Nanobody design against Treponema FliW

This site on the flagellar assembly factor FliW mixes exposed aromatic and aliphatic side chains with acidic loops and a few basic residues. A binder has to cover the nonpolar surface without stripping water from polar groups that it cannot pair. All complexes here are computer models, and every binding outcome is a prediction drawn from them, not a measurement.

Target sequence: MSEQSEIFEKKLLIEKGLLGFETITNYSLTHADLEPFMWLKAEGEKNLAFLVVDPFILFSDYEIDVDDNSLSEIDIKNPSDVVVLTILTVSKTGEEPTANLQGPVIVNKNNNKAIQVVLSDPRWMTKHSITNQLETRGA

Starting nanobody: QVQLQESGGGLVQPGGSLRLSCAASGSISKFYSMGWYRQAPGKQRELVAAILLFDYTSYADSVKGRFTISRDNAKNTVYLQMNSLKPEDTAVYYCTAIGARGFKRYWGQGTQVTVSS

Backbone model:
Amino acid sequence: MSEQSEIFEKKLLIEKGLLGFETITNYSLTHADLEPFMWLKAEGEKNLAFLVVDPFILFSDYEIDVDDNSLSEIDIKNPSDVVVLTILTVSKTGEEPTANLQGPVIVNKNNNKAIQVVLSDPRWMTKHSITNQLETRGA
Amino acid sequence: QVQLQESGGGLVQPGGSLRLSCAASGSISKFYSMGWYRQAPGKQRELVAAILLFDYTSYADSVKGRFTISRDNAKNTVYLQMNSLKPEDTAVYYCTAIGARGFKRYWGQGTQVTVSS
């Protein structure tokens, strides 16, 4: 039997909000229909949700350096308590889906607090096509 | 400094099984993620299996139902149980891990899996 049939939900507090949505702080994280994607849904806002994924499974060269101030804002005490999510943009038709590798959401899995950071590394941009990653991972 | 050492590769007939192990050693004892990639000659490296956020597992479509990833945190070891092997599974299998501090990715040297036909 598949263990993936159980409902997964984590309630997240993003005290400073997401860029462009700074007044909304309570979210839930649930599995999307298509693995390995997840939904980051604004609680109390029926029409606001973000598709997210762990960026390290799509981008084998992805690496980040999160500043200590950002980690302390969500009370990270051990680095192993971190979860990294990237927000995806999926268009209606014809446009390639993209990932925001410059602005990952960092989650403390012990207290479910999260913060969106803006990385300074110029390799990471707000719109990285994920079509190439899908086409280049093999046949 | 982190070193990843794969073991368990080899030659196997179609329909057979292998279990890969990857032990991590060095100055980092905690990892954000551990997983397996593979690369066949002339092809690009592809994800096989990974342990993701909240210990969720993800698999390539081509291996779902046949391969199982697991890890033993006390031993800093990740395993890949490969069942019902097919000739198209022939590849060098690489262990990978992301350090929990600094989020750097580490790669093993690889272990050859050959499924004879």
């Amino acid at each position: 039997m598949s263990e993936q049939s159980e409902i997964f939900e984590k309630k997240l507090l993003i005290e400073k909000g997401l860029l462009g949505f700074e007044t909304i702080t309570n979210y839930s994280l649930t599995h999307a229909d298509l693995e390995p994607f997840m939904w980051l849904k604004a609680e109390g806002e029926k029409n606001l949700a973000f598709l997210v994924v762990d960026p390290f499974i799509l981008f084998s060269d992805y690496e980040i350096d999160v500043d200590d101030n950002s980690l302390s804002e969500i009370d990270i005490k051990n680095p192993s308590d971190v979860v990294v999510l990237t927000i995806l943009t999926v268009s209606k038709t014809g446009e390639e889906p993209t990932a925001n590798l410059q602005g990952p959401v960092i989650v403390n899995k012990n207290n479910n607090k999260a913060i969106q950071v803006v990385l300074s590394d110029p390799r990471w941009m707000t719109k990285h096509s994920i079509t190439n990653q899908l086409e280049t991972r093999g046949a | 400094q982190v070193q990843l050492q794969e073991s368990g590769g080899g030659l196997v007939q179609p329909g057979g099984s292998l279990r890969l192990s990857c032990a991590a050693s060095g100055s980092i004892s905690k990892f954000y993620s551990m997983g397996w990639y593979r690369q066949a000659p002339g092809k690009q490296r592809e994800l096989v299996a990974a342990i993701l956020l909240f210990d969720y597992t993800s698999y390539a479509d081509s291996v779902k139902g046949r391969f199982t990833i697991s890890r033993d945190n006390a031993k800093n070891t990740v395993y890949l149980q490969m069942n019902s092997l097919k000739p198209e599974d022939t590849a060098v299998y690489y262990c990978t891990a992301i350090g929990a501090r600094g989020f750097k990715r580490y790669w093993g040297q690889g272990t050859q899996v050959t499924v004879s036909s």

Residues are numbered sequentially along each chain, not by an antibody convention. Initially, the binder's CDR1 meets the target around Asp54 and Val84, CDR2 reaches toward Phe8 and Glu35, and CDR3 lies across Phe56, Ser60, Ile64 and Pro79. This design is the current lead until a variant improves on it.

Together, Y32H in CDR1 and F103W in CDR3 probably leave the binder holding the target less tightly. Binder Tyr32 hydrogen-bonds to the target's Asp54 and Val84 backbone, and both it and Phe103 rest against target Phe56, Val82 and Val84. The variant cannot be placed reliably, so neither substitution can be singled out, and both are dropped.

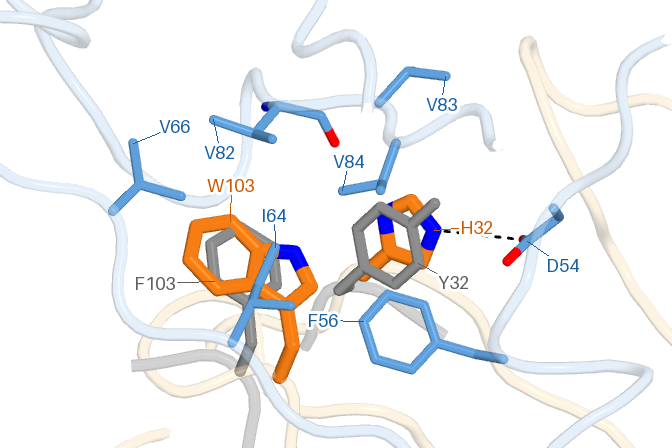
Y32H and F103W near target Asp54, Phe56, Ile64 and Val84, with old side chains gray, new ones orange and target residues blue. The close-ups each come from a single predicted structure, whose polar contacts are dashed; the discussion ignores those that don't recur across predictions.

The predicted effect of L53S in CDR2 is favorable. The leucine touches target Met38, Asp54, Val83 and Leu85, while serine keeps only Val83. Lost contact does not itself explain a gain, though a small polar residue may relieve crowding beside the Asp54 carboxylate. This variant becomes the current lead.

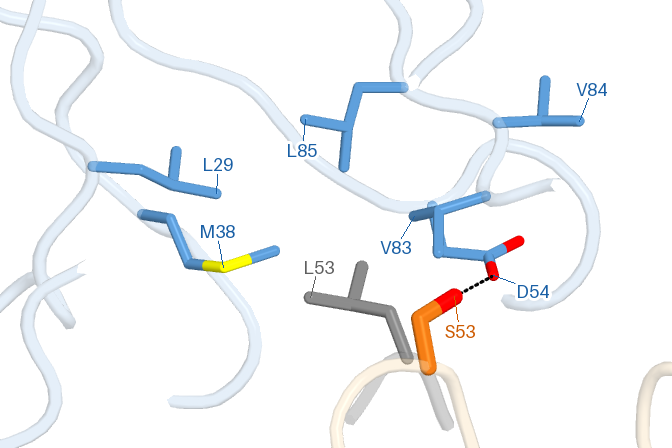
L53S beside target Met38, Asp54, Val83 and Leu85.

Modelled affinity after Y32H with the CDR3 substitution A100L stands below that of the current lead. Histidine trades the tyrosine's hydrogen bonds and nonpolar contacts for a bond to the target's Val82 backbone. Leu100 keeps alanine's contact with target Pro79 and adds Ser80. The loss at position 32 is the likelier cause, but is not isolated.

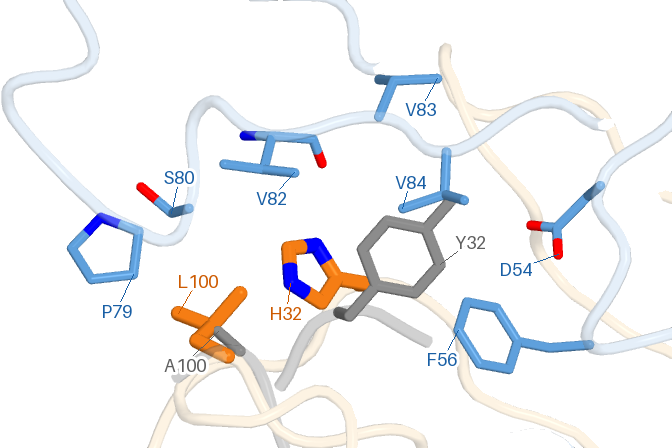
Y32H and A100L near target Asp54, Pro79, Ser80, Val82 and Val84.

Adding F54Q to CDR2 should make little difference to binding. The phenylalanine lies among target Phe8, Lys10, Leu29, Val83 and Lys109, whereas glutamine only grazes Lys109. New hydrogen bonds from CDR3 to target Glu63 and Ile64 may compensate. The current lead keeps Phe54.

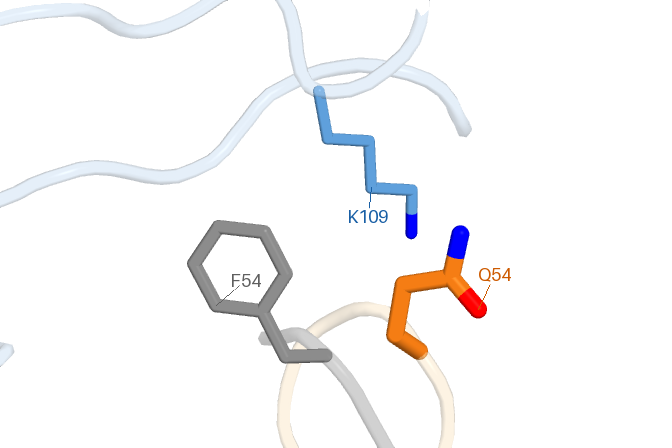
F54Q near target Lys109, with the old binder laid onto the new pose.

R105N in CDR3 probably leaves the binder gripping the target far less tightly. The arginine hydrogen-bonds to the backbone of target Phe56 and Ser60, and asparagine may be too short to do likewise. With no dependable model of this complex, that remains a guess. Arg105 stays.

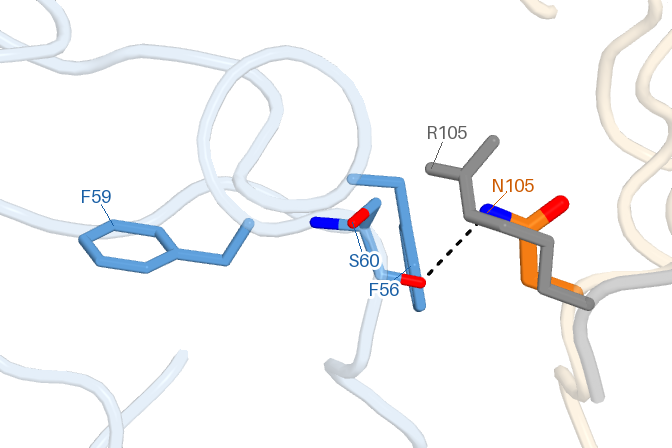
R105N beside target Phe56, Phe59 and Ser60.

For Y32F with the CDR2 substitution Y56T, the computed effect on binding is unfavorable. Without a hydroxyl, Phe32 still touches target Phe56 and Val84 but forms no hydrogen bonds. Thr56 loses the tyrosine's contacts with target His31, Glu35 and Pro36 and finds no lasting partner. Either loss could be responsible, and both tyrosines are retained.

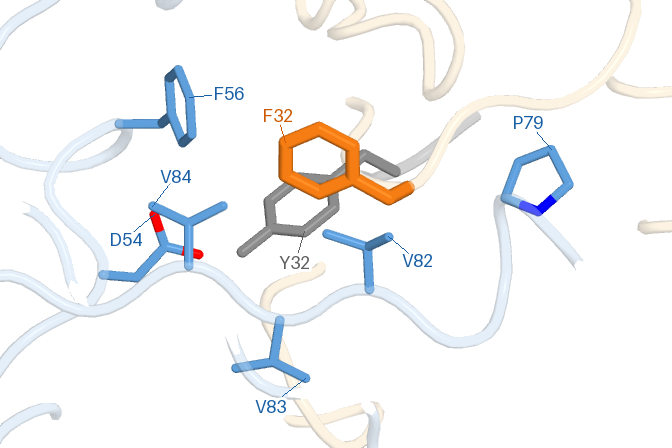
Y32F near target Asp54, Phe56 and Val84.

Predicted affinity after R105H falls below that of the current lead. Histidine preserves the contact and backbone hydrogen bond with target Ser60, but not the bond to Phe56. Its ring appears to be only a partial substitute for arginine's long, multiply donating side chain.

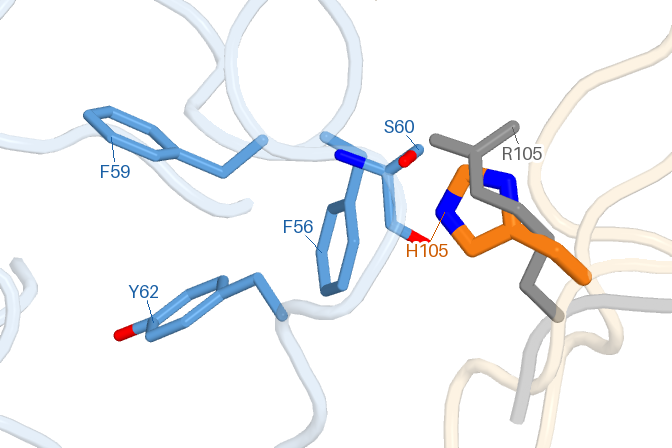
R105H beside target Phe56 and Ser60.

Introducing F103L should make binding tighter. The phenylalanine touches target Phe56, Ile64, Val82 and Val84, while leucine keeps only Ile64. Elsewhere, binder framework Leu47 meets target Ile57. These contacts do not clearly account for the gain. The variant becomes the current lead.

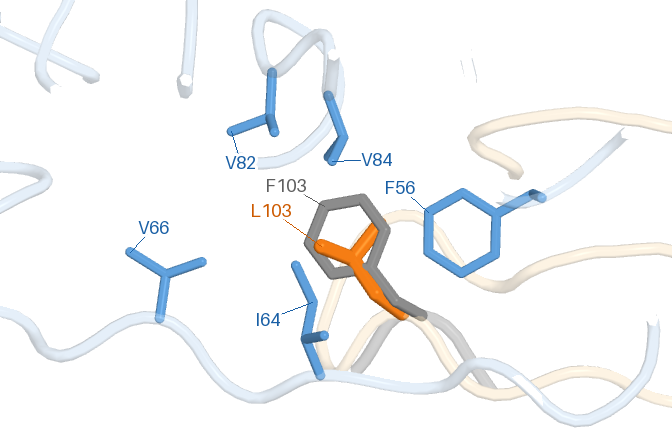
F103L among target Phe56, Ile64, Val82 and Val84.

With S58T in CDR2, the binder probably holds the target about as tightly as before. Threonine retains serine's hydrogen bond to target Arg137 and adds contact with Ile57. An extra methyl group seems to offer too little to matter, and it is not carried forward.

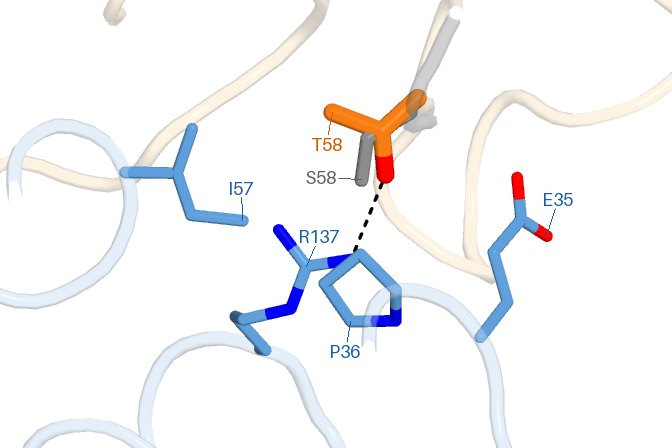
S58T near target Ile57 and Arg137.

The predicted effect of R105I is strongly unfavorable. Isoleucine lies against target Phe56 and Ser60, but its side chain cannot hydrogen-bond to their backbone. Binder Tyr32 also loses its bond to target Val84 and its close fit against Asp54 and Phe56, suggesting that the disturbance spreads beyond CDR3.

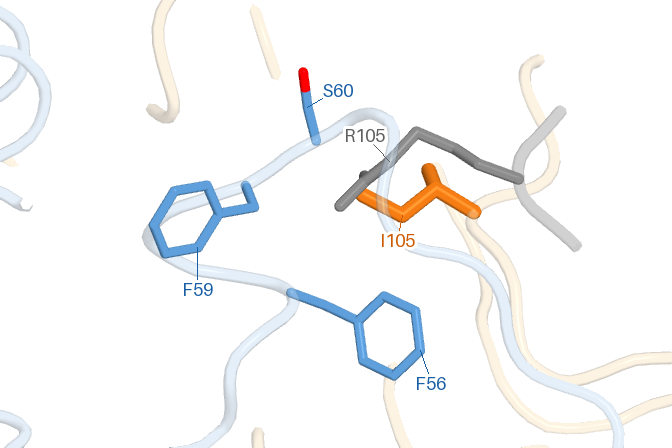
R105I beside target Phe56, Phe59 and Ser60.

Computed affinity after L52Y in CDR2 with the reversion L103F stands roughly level with that of the current lead. Tyr52 keeps target Ile57 and exchanges Asp54 for Phe56. Phe103 recovers its earlier nonpolar contacts, while binder Leu47 loses Ile57. Since leucine was favored at 103, Tyr52 may be offsetting a cost, but it is not tested alone. Neither substitution is kept.

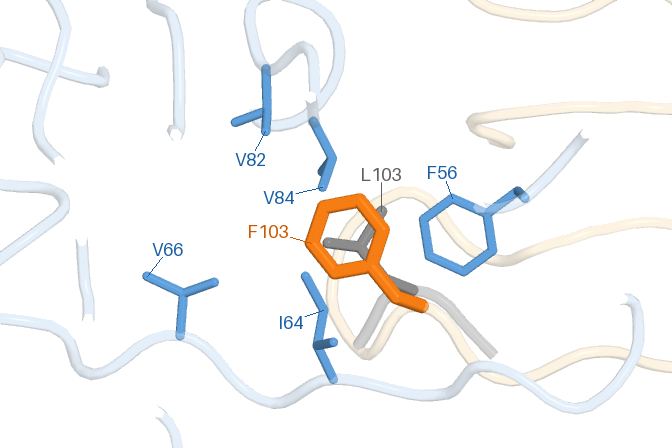
L103F among target Phe56, Ile64, Val82 and Val84.

Adding Y32F and L52I together should make binding much weaker. The first removes the hydroxyl that reaches target Asp54 and Val84. The second moves a side-chain branch closer to the binder's backbone, where Leu52 meets target Asp54 and Ile57. No trustworthy arrangement emerges, so their separate effects are unknown and both are rejected.

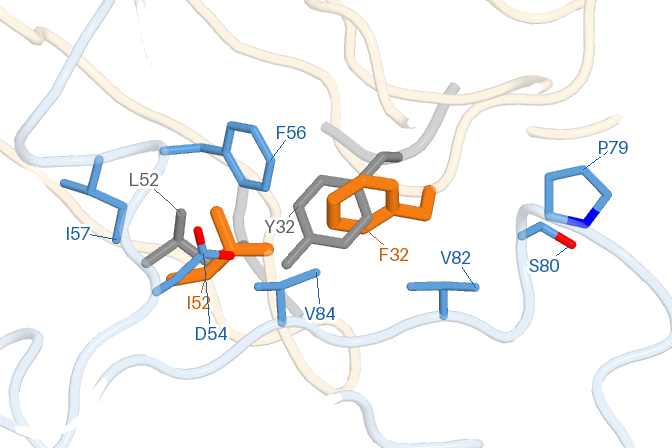
Y32F and L52I near target Asp54, Phe56, Ile57 and Val84.

R105L probably leaves the binder far less tightly bound. Leucine touches target Ser60 without forming arginine's backbone hydrogen bonds, and binder Arg101 loses contact with target Pro79. As with isoleucine, nonpolar bulk seems a poor replacement for hydrogen-bond donors here.

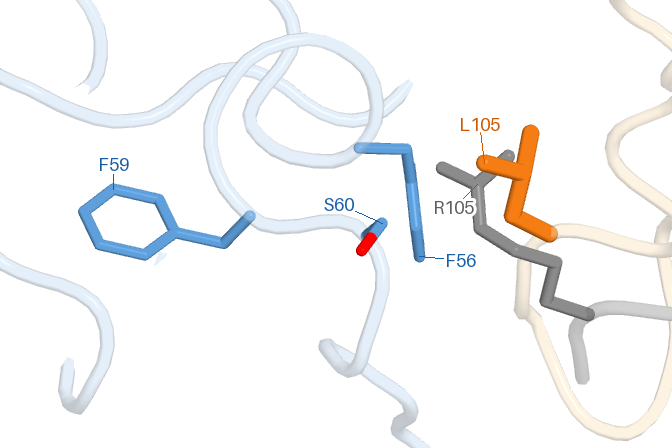
R105L beside target Phe56, Phe59 and Ser60.

For S58Y with the CDR3 substitution G102R, the predicted effect is strongly favorable. Tyr58 keeps the hydrogen bond to target Arg137 while its ring covers Pro36 and Ile57. Where glycine only brushed target Ile64, Arg102 forms a salt bridge with Glu63 and lies against Asp65, although the like-charged Arg123 is close. Neighboring binder Lys104 also meets Glu63. Nonpolar burial and charge pairing could both contribute, and both substitutions enter the current lead.

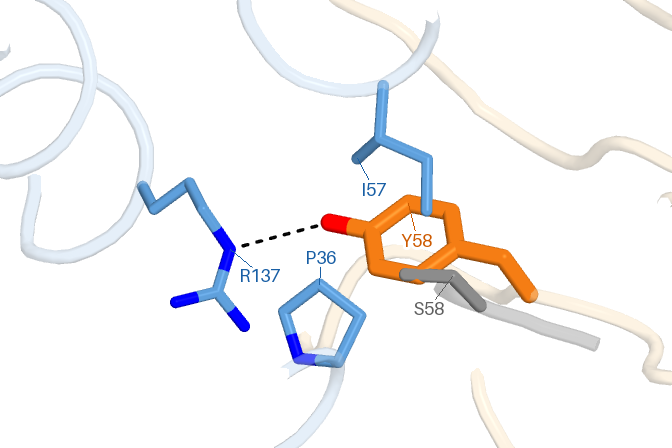
S58Y near target Pro36, Ile57 and Arg137.

Modelled affinity after R105P stands below that of the current lead. Proline, which has no hydrogen-bond donor, only skims target Ser60 through Glu63, and binder Tyr37 loses contact with Ser60. The missing backbone bonds are again a plausible cause, so arginine is retained.

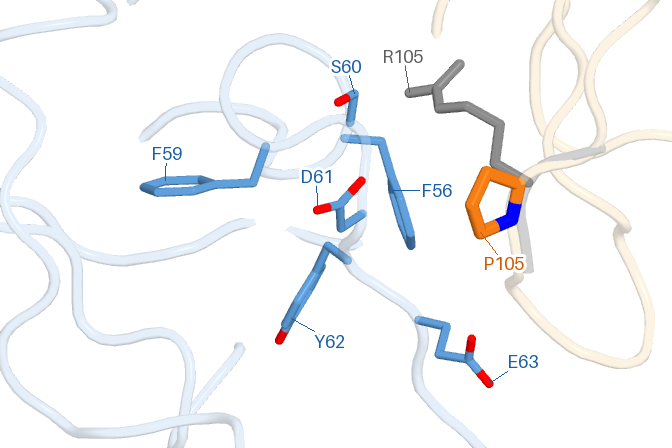
R105P beside target Ser60, Asp61, Tyr62 and Glu63.

The best design overall carries L53S, S58Y, G102R and F103L. Its interface is modelled with confidence, and it is predicted to bind far better than the starting nanobody.

Final sequence: QVQLQESGGGLVQPGGSLRLSCAASGSISKFYSMGWYRQAPGKQRELVAAILSFDYTYYADSVKGRFTISRDNAKNTVYLQMNSLKPEDTAVYYCTAIGARRLKRYWGQGTQVTVSS

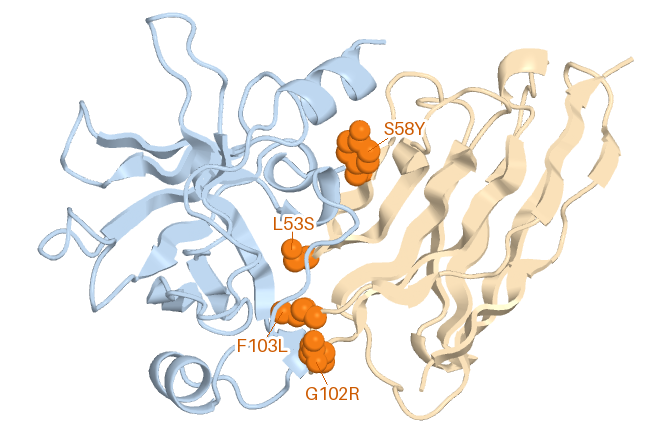
The whole final complex, with the target pale blue, the binder pale orange and side chains that differ from the start as orange spheres.

The predictions favor a binder that pairs this target's polar groups while covering the nonpolar surface beside them. The clearest preference is arginine at binder position 105, bonding to the backbone of target Phe56 and Ser60. Every shorter polar or nonpolar replacement tried fares worse. Tyrosine at binder position 32 also appears important for reaching target Asp54 and Val84, although it is never changed alone.

Tyrosine at binder position 58, spanning target Pro36, Ile57 and Arg137, is favored jointly with arginine at 102, facing the acidic Glu63 and Asp65. Smaller side chains are preferred elsewhere, with serine at 53 beside target Val83 and leucine at 103 against Ile64, while binder position 54 tolerates glutamine. The predictions argue against giving up the hydrogen-bond donors at 32 and 105, and against adding bulk merely to touch more of the target.